The starting design was a 124-residue nanobody modelled against an antitoxin Xre-like helix-turn-helix domain-containing protein from Kiloniella.

Target sequence: MQKLSRCLVVTKAVFRASDNLGLRQEEIARILGLSRMTISRMKKGESLLKEKSKEFELAVLLIQLCHSLDIITGGDDKVSASWIRNPNTTLNEVPLELMYKITGLLCVVNYLNSRRSHL

Starting nanobody: QVQLQESGGGLVQAGGSLRLSCAASEHTYGILLMGWFRQAPGKEREFVAAIFIYDGETYYADSVKGRFTISRDNAKRTQYLQMSSLKPEDTAVYYCAAITLRGLESDDEEYYYWGQGTQVTVSS

This is the structural model for those sequences.
Amino acid sequence: MQKLSRCLVVTKAVFRASDNLGLRQEEIARILGLSRMTISRMKKGESLLKEKSKEFELAVLLIQLCHSLDIITGGDDKVSASWIRNPNTTLNEVPLELMYKITGLLCVVNYLNSRRSHL
Amino acid sequence: QVQLQESGGGLVQAGGSLRLSCAASEHTYGILLMGWFRQAPGKEREFVAAIFIYDGETYYADSVKGRFTISRDNAKRTQYLQMSSLKPEDTAVYYCAAITLRGLESDDEEYYYWGQGTQVTVSS
């Protein structure tokens, strides 16, 4: 009896989120801590994120980031993509630069969740 | 919590058609995938069909390929299961299911949210 796996769902969702944020494959690779070759293979459907891996956890965070930002921006992908590439005064950094580090990715997610909850 | 409401079940003769509907009542949880499962008397719940919300990619169990079509009306946040060429073996309770971002953020192995089910009975 077949059931769609959490791995398949997260793998597909992270690439859709990445597209909405305007991320290139090398940027996705840096955020998830994977090689560019691995990202390319996953985008082609040749492999999946592994459940309980650090990469899987980072992918879920990236999807959450995109979801929260989408709520804040009203679904405008161009605004979302611009937001992660421009300096943010509260974060004191370009969000994308923070997203390359685990602690920075968490900071961005927490910031966006706080902004979302005040809407 | 996501709430899922199925409709469209009923009694139909073999060879006939039915269209099931499933509406999601809440949007705050970020639905990633919606689908259908079914459970016949004395059997375990089995996968029928699913649609990935972002790209519309569809998945089907082998037993229903070519006869069932899943689709989604994005404006109504409603998914549909068009069932054609129905057989007595398709008799079951059909459950709408969803995978949400909230379900994925949990370490819980139960990451599907379920509707209450709708009965489909196919008579010979």

Residues were numbered sequentially along each chain, without an antibody numbering scheme. The target's N-terminal segment, Q2 to L4, lay across binder residues L33, F37, F47, Y59, Y111 and Y112. CDR1 and CDR2 covered the following helix, where binder D55 and E57 formed salt bridges with target K12. CDR3 placed L104 against target R6 and V10, and L101 against target I63, Q64 and H67. All structures and outcomes described here were computed predictions, and none was checked by experiment. Each variant was compared with the best design up to that point, termed the template.

The first variant, L101I/E105Q, ranked higher than the starting design and became the template. Isoleucine kept leucine's contacts with target I63, Q64 and H67, while glutamine settled against target V60, which glutamate had only grazed. A neutral amide may have suited that hydrophobic neighbour better than a charge, although neither change was tested alone.

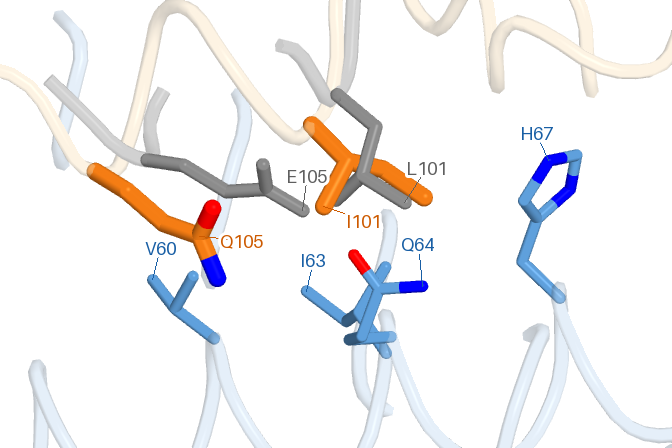
L101I/E105Q beside target V60, I63, Q64 and H67, with old side chains in gray, new ones in orange and target residues in blue. The close-ups each come from a single predicted structure, whose polar contacts are dashed; only those that persist from model to model count as bonds in the text.

G103Y/Q105Y was predicted to bind far worse. Y103 met target R6 and V9, where glycine had made little contact, and Y105 lay against target Q64 instead of V60. The binder moved, separating its L32 from target V9 and its I101 from target Q64, perhaps to make room for the added rings.

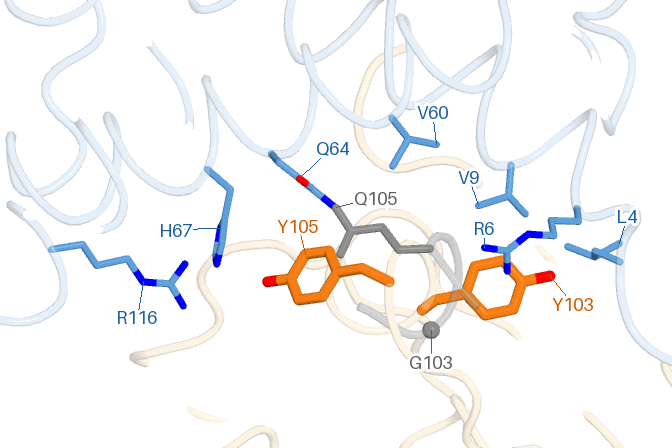
G103Y/Q105Y among target residues including R6, V9, V60 and Q64.

With H27Q/F52D, the design ranked lower. Position 27 had no consistent target contact before or after. D52 gained a salt bridge to target K12 but gave up phenylalanine's contact with V9, and in the repositioned binder I101 lost target Q64 and H67. The new charge pair apparently did not make up for the lost packing.

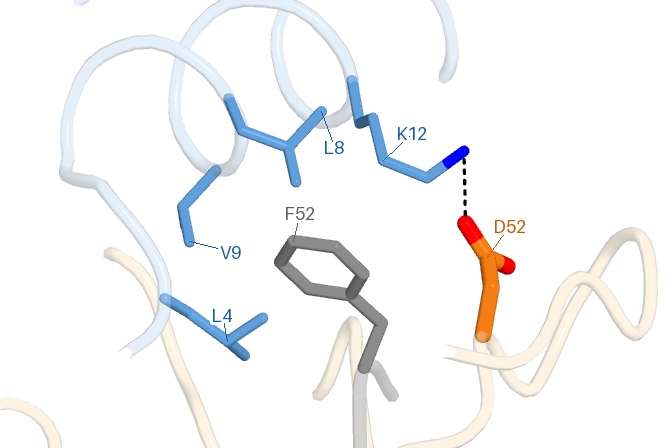
F52D near target L4, L8, V9 and K12.

G30P/S106R was much less likely to bind, by the model. Arginine preserved serine's backbone hydrogen bond to target R6, but proline replaced glycine's backbone bond to target H67 with simple packing, and binder I101 lost target Q64 and H67. Proline restricts the backbone and lacks an amide hydrogen, either of which could have mattered.

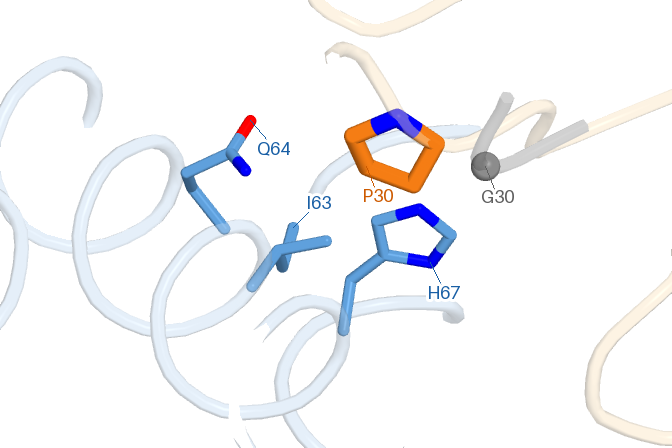
G30P beside target I63, Q64 and H67.

The variant D55S/L104F ranked far below the template. It removed a carboxylate paired with target K12 and enlarged the side chain lying against target R6 and V10. The model could not place this binder reliably, so no new contacts were available to explain the result.

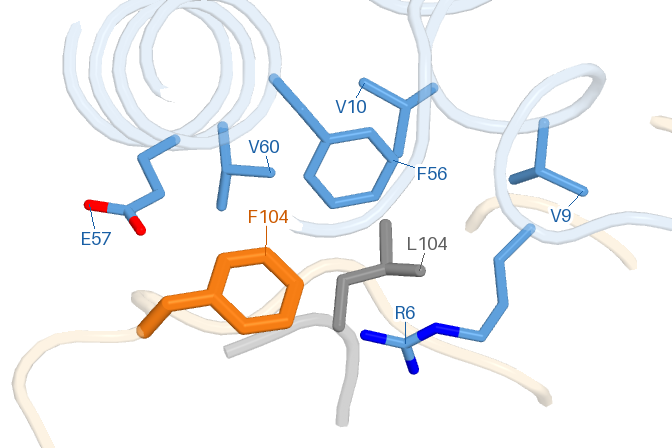
L104F overlaid on the template's pose, near target R6, V9, V10 and V60.

Predicted binding was far worse for A50F/Q105S. Alanine had only brushed target L4, and phenylalanine may have been too large there, while serine may have been too short to reach target V60 as glutamine had. The binder's placement was again too uncertain to check either idea.

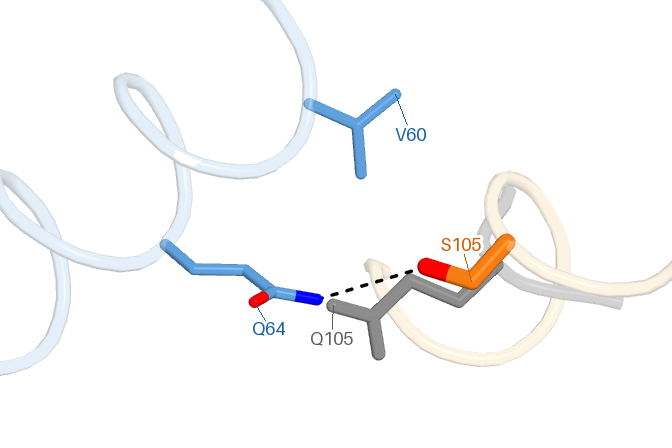
Q105S with target V60 and Q64.

Y29R/I101L ranked much lower. Arginine, like tyrosine, only skimmed target H67, and the restored leucine still met target I63, Q64 and H67. Elsewhere, binder L32 lost target V9 and binder F47 lost target Q2. The contacts at the changed positions did not explain so large a drop.

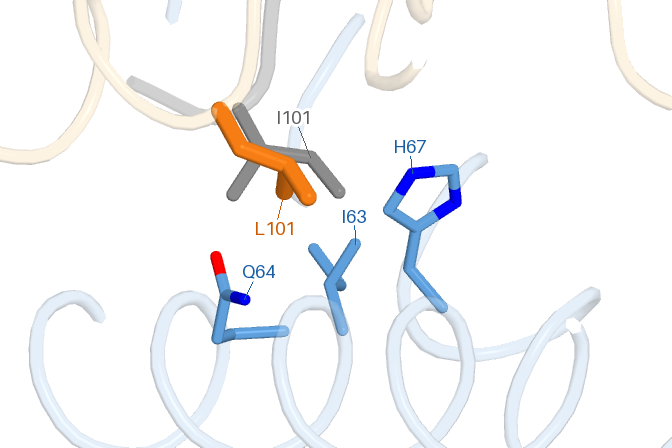
I101L beside target I63, Q64 and H67.

The model rated L104E/D108Y far less likely to bind. Leucine had rested against target R6 and V10, whereas aspartate had only grazed R6. A charge at the leucine's partly hydrophobic site may have been costly, but without a reliable placement its effect could not be distinguished from the tyrosine's.

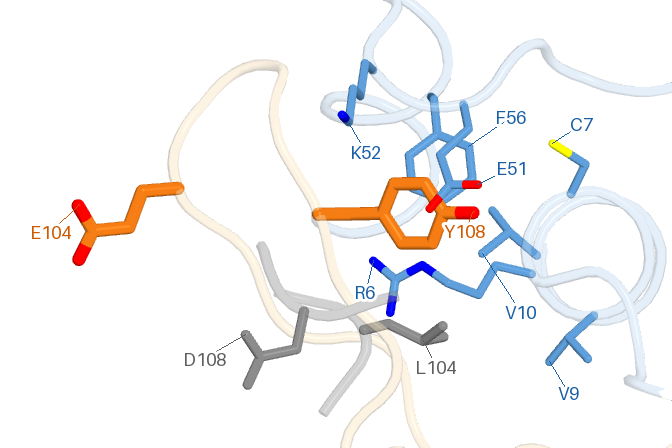
L104E/D108Y overlaid on the template's pose, near target R6, V9, V10 and F56.

Y29D/F52L was predicted to bind better and was carried forward. Where tyrosine had made marginal contact, D29 formed a hydrogen bond with target H67 and a salt bridge with target R116. L52 kept target K12 but released V9, and binder Y54 gained target A13. Matching an acid to the target's arginine was a plausible source of the gain, though the leucine's share could not be separated.

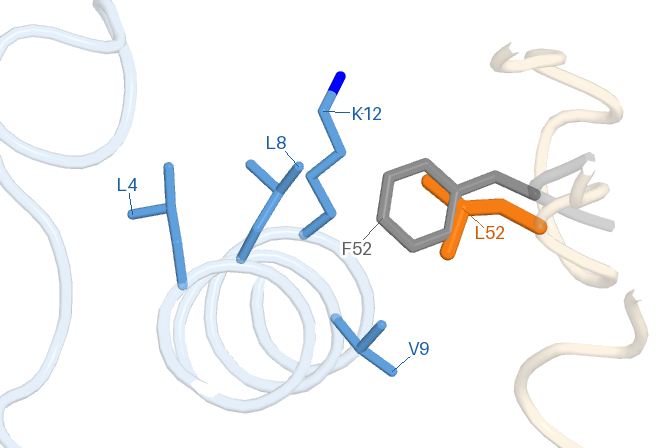
F52L near target L4, L8, V9 and K12.

L33I/I99V ranked far lower than the new template. I33 packed against target L4 and V9, more than leucine had, but the shorter V99 no longer reached V9. Despite some added CDR3 contacts, binder D29 lost its hydrogen bond to target H67, and binder E109 lost a salt bridge to target K52. These conservative changes may have disturbed how the loops were seated.

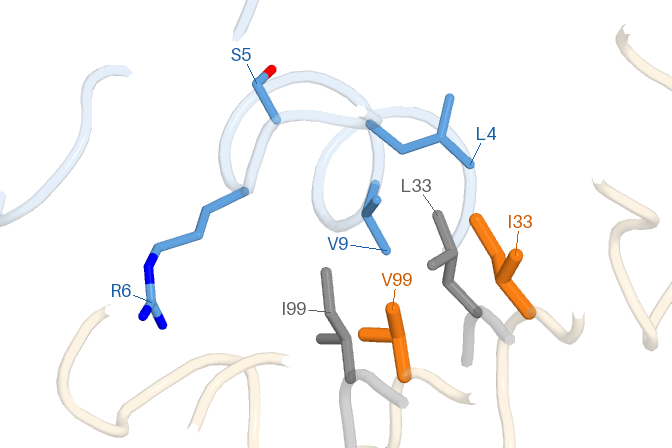
L33I/I99V beside target L4, S5, R6 and V9.

With Y54F/E109D, the design was more likely to bind, by the model, and both changes entered the template. Phenylalanine retained tyrosine's packing against target A13 and R16, and added contact with K12 and a backbone hydrogen bond to R16. The shorter D109 gave up the salt bridge to target K52 and only brushed R6. Losing the hydroxyl may have let the ring sit more closely on the helix, although that change was not isolated.

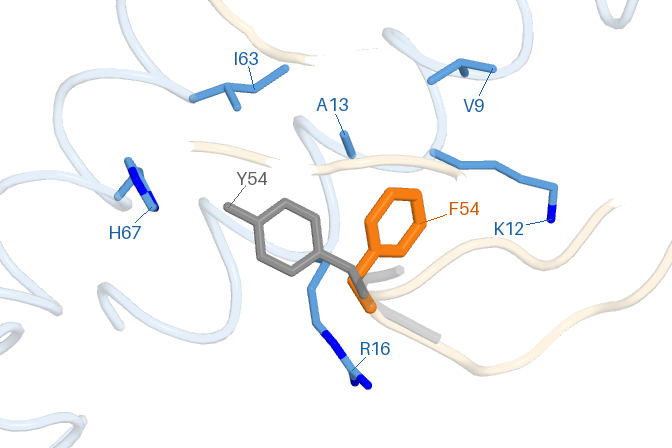
Y54F among target residues including V9, K12, A13 and R16.

G30Q/F54W was predicted to bind much worse. Glutamine packed against target H67 without glycine's backbone hydrogen bond. Tryptophan reached target A17 but lost K12 and the backbone bond to R16. Binder D29 also lost its bonds to target H67 and R116, which new contacts elsewhere apparently did not offset.

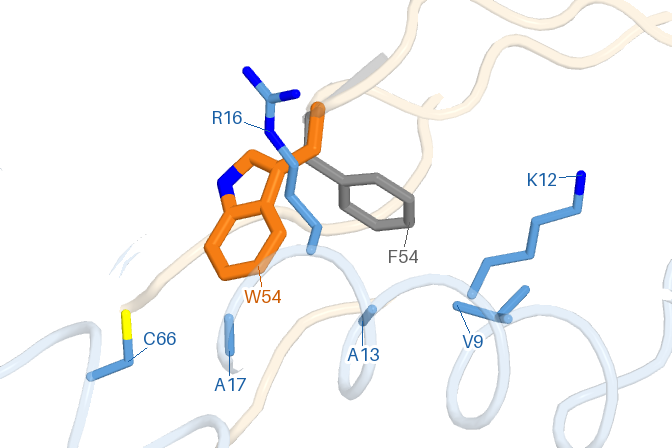
F54W near target K12, A13, R16 and A17.

The ranking fell sharply for L32M/E57N. Methionine left target V9, where leucine had packed, and only skimmed I63. Asparagine made no lasting contact in place of glutamate's salt bridge to target K12, and the hold on target K3 and L4 loosened in the model. Each change removed a contact with the same helix, so either could have contributed.

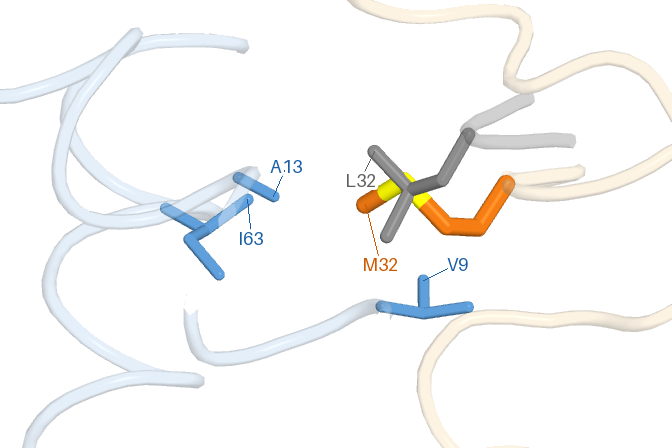
L32M with target V9, A13 and I63.

G30I/D55Y ranked far lower. Y55 packed against target R16, whereas aspartate by this stage had no consistent partner. Isoleucine lay against target Q64 and H67 but lacked glycine's backbone bond, and binder D29 again lost its bonds to target H67 and R116. All three replacements of G30 had lost that backbone bond, suggesting that a side chain fitted poorly there, though each came with a second change.

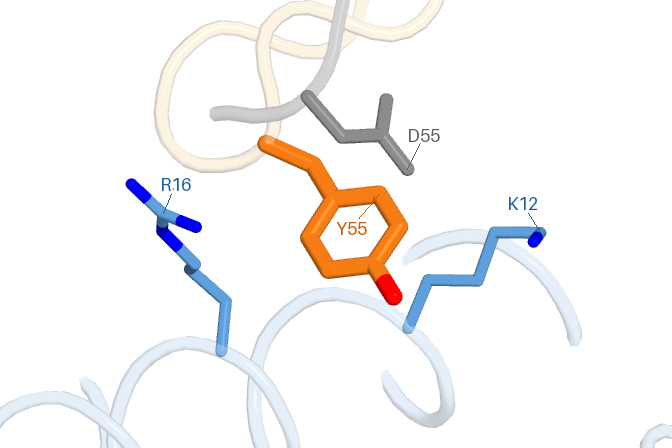
D55Y beside target K12 and R16.

For L52R/Q105L, the model predicted far worse binding. Arginine left target K12 for a different patch, bonding to the backbone of target K52, packing against target K54 and forming a salt bridge with target E57. L105 met target R6 instead of V60. The binder had shifted, separating its F37 from target K3 and its F54 from target K12, possibly because the arginine was repelled by K12.

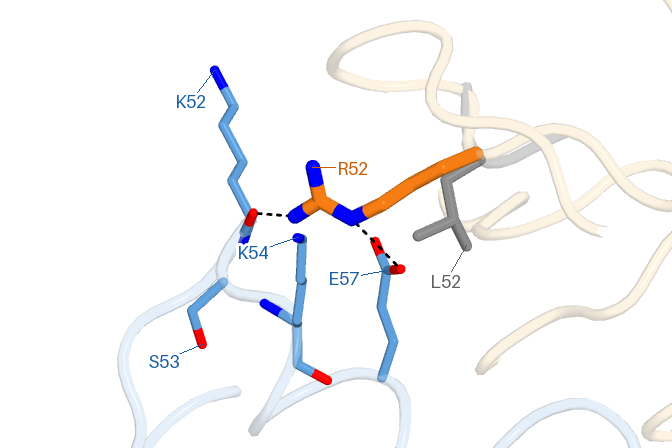
L52R near target K52, S53, K54 and E57, with the template overlaid on the variant's pose.

The best design overall carried Y29D/F52L/Y54F/L101I/E105Q/E109D. It ranked far higher than the starting nanobody, and its interface was predicted with confidence.

Final nanobody: QVQLQESGGGLVQAGGSLRLSCAASEHTDGILLMGWFRQAPGKEREFVAAILIFDGETYYADSVKGRFTISRDNAKRTQYLQMSSLKPEDTAVYYCAAITIRGLQSDDDEYYYWGQGTQVTVSS

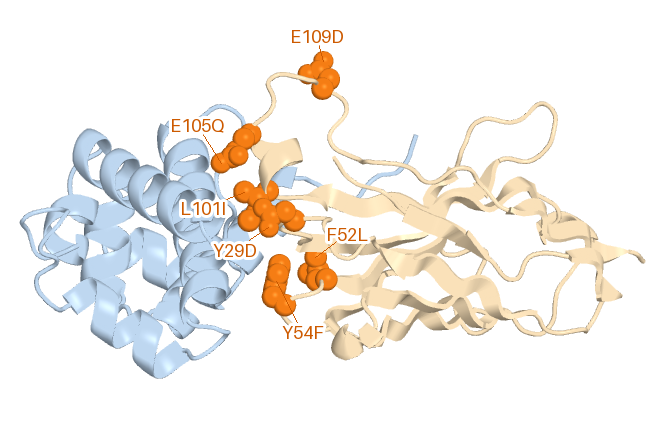
The final complex, with the target in pale blue, the binder in pale orange and the side chains that differ from the start as orange spheres.

Taken together, the predictions favored an acid at binder position 29, facing target H67 and R116, followed by a glycine whose backbone bonded to H67. Along the target helix from V9 to R16, they favored binder L32, L52 and F54 for hydrophobic packing, with binder E57 countering the charge of target K12. In CDR3, they favored isoleucine at 101 against target I63, Q64 and H67, leucine at 104 against target R6 and V10, and neutral glutamine at 105 against target V60. Target K3 and L4 were held by binder L33, the aromatic F37, Y59, Y111 and Y112, and the acidic E110. The predictions disfavored variants with a side chain at binder position 30, a charge at 52, an acid at 104, or aromatic rings at 50 and 103 to 105, and even modest changes at 32, 33, 57 and 99 accompanied large drops. Because changes always came in pairs, these preferences for single positions remained inferences.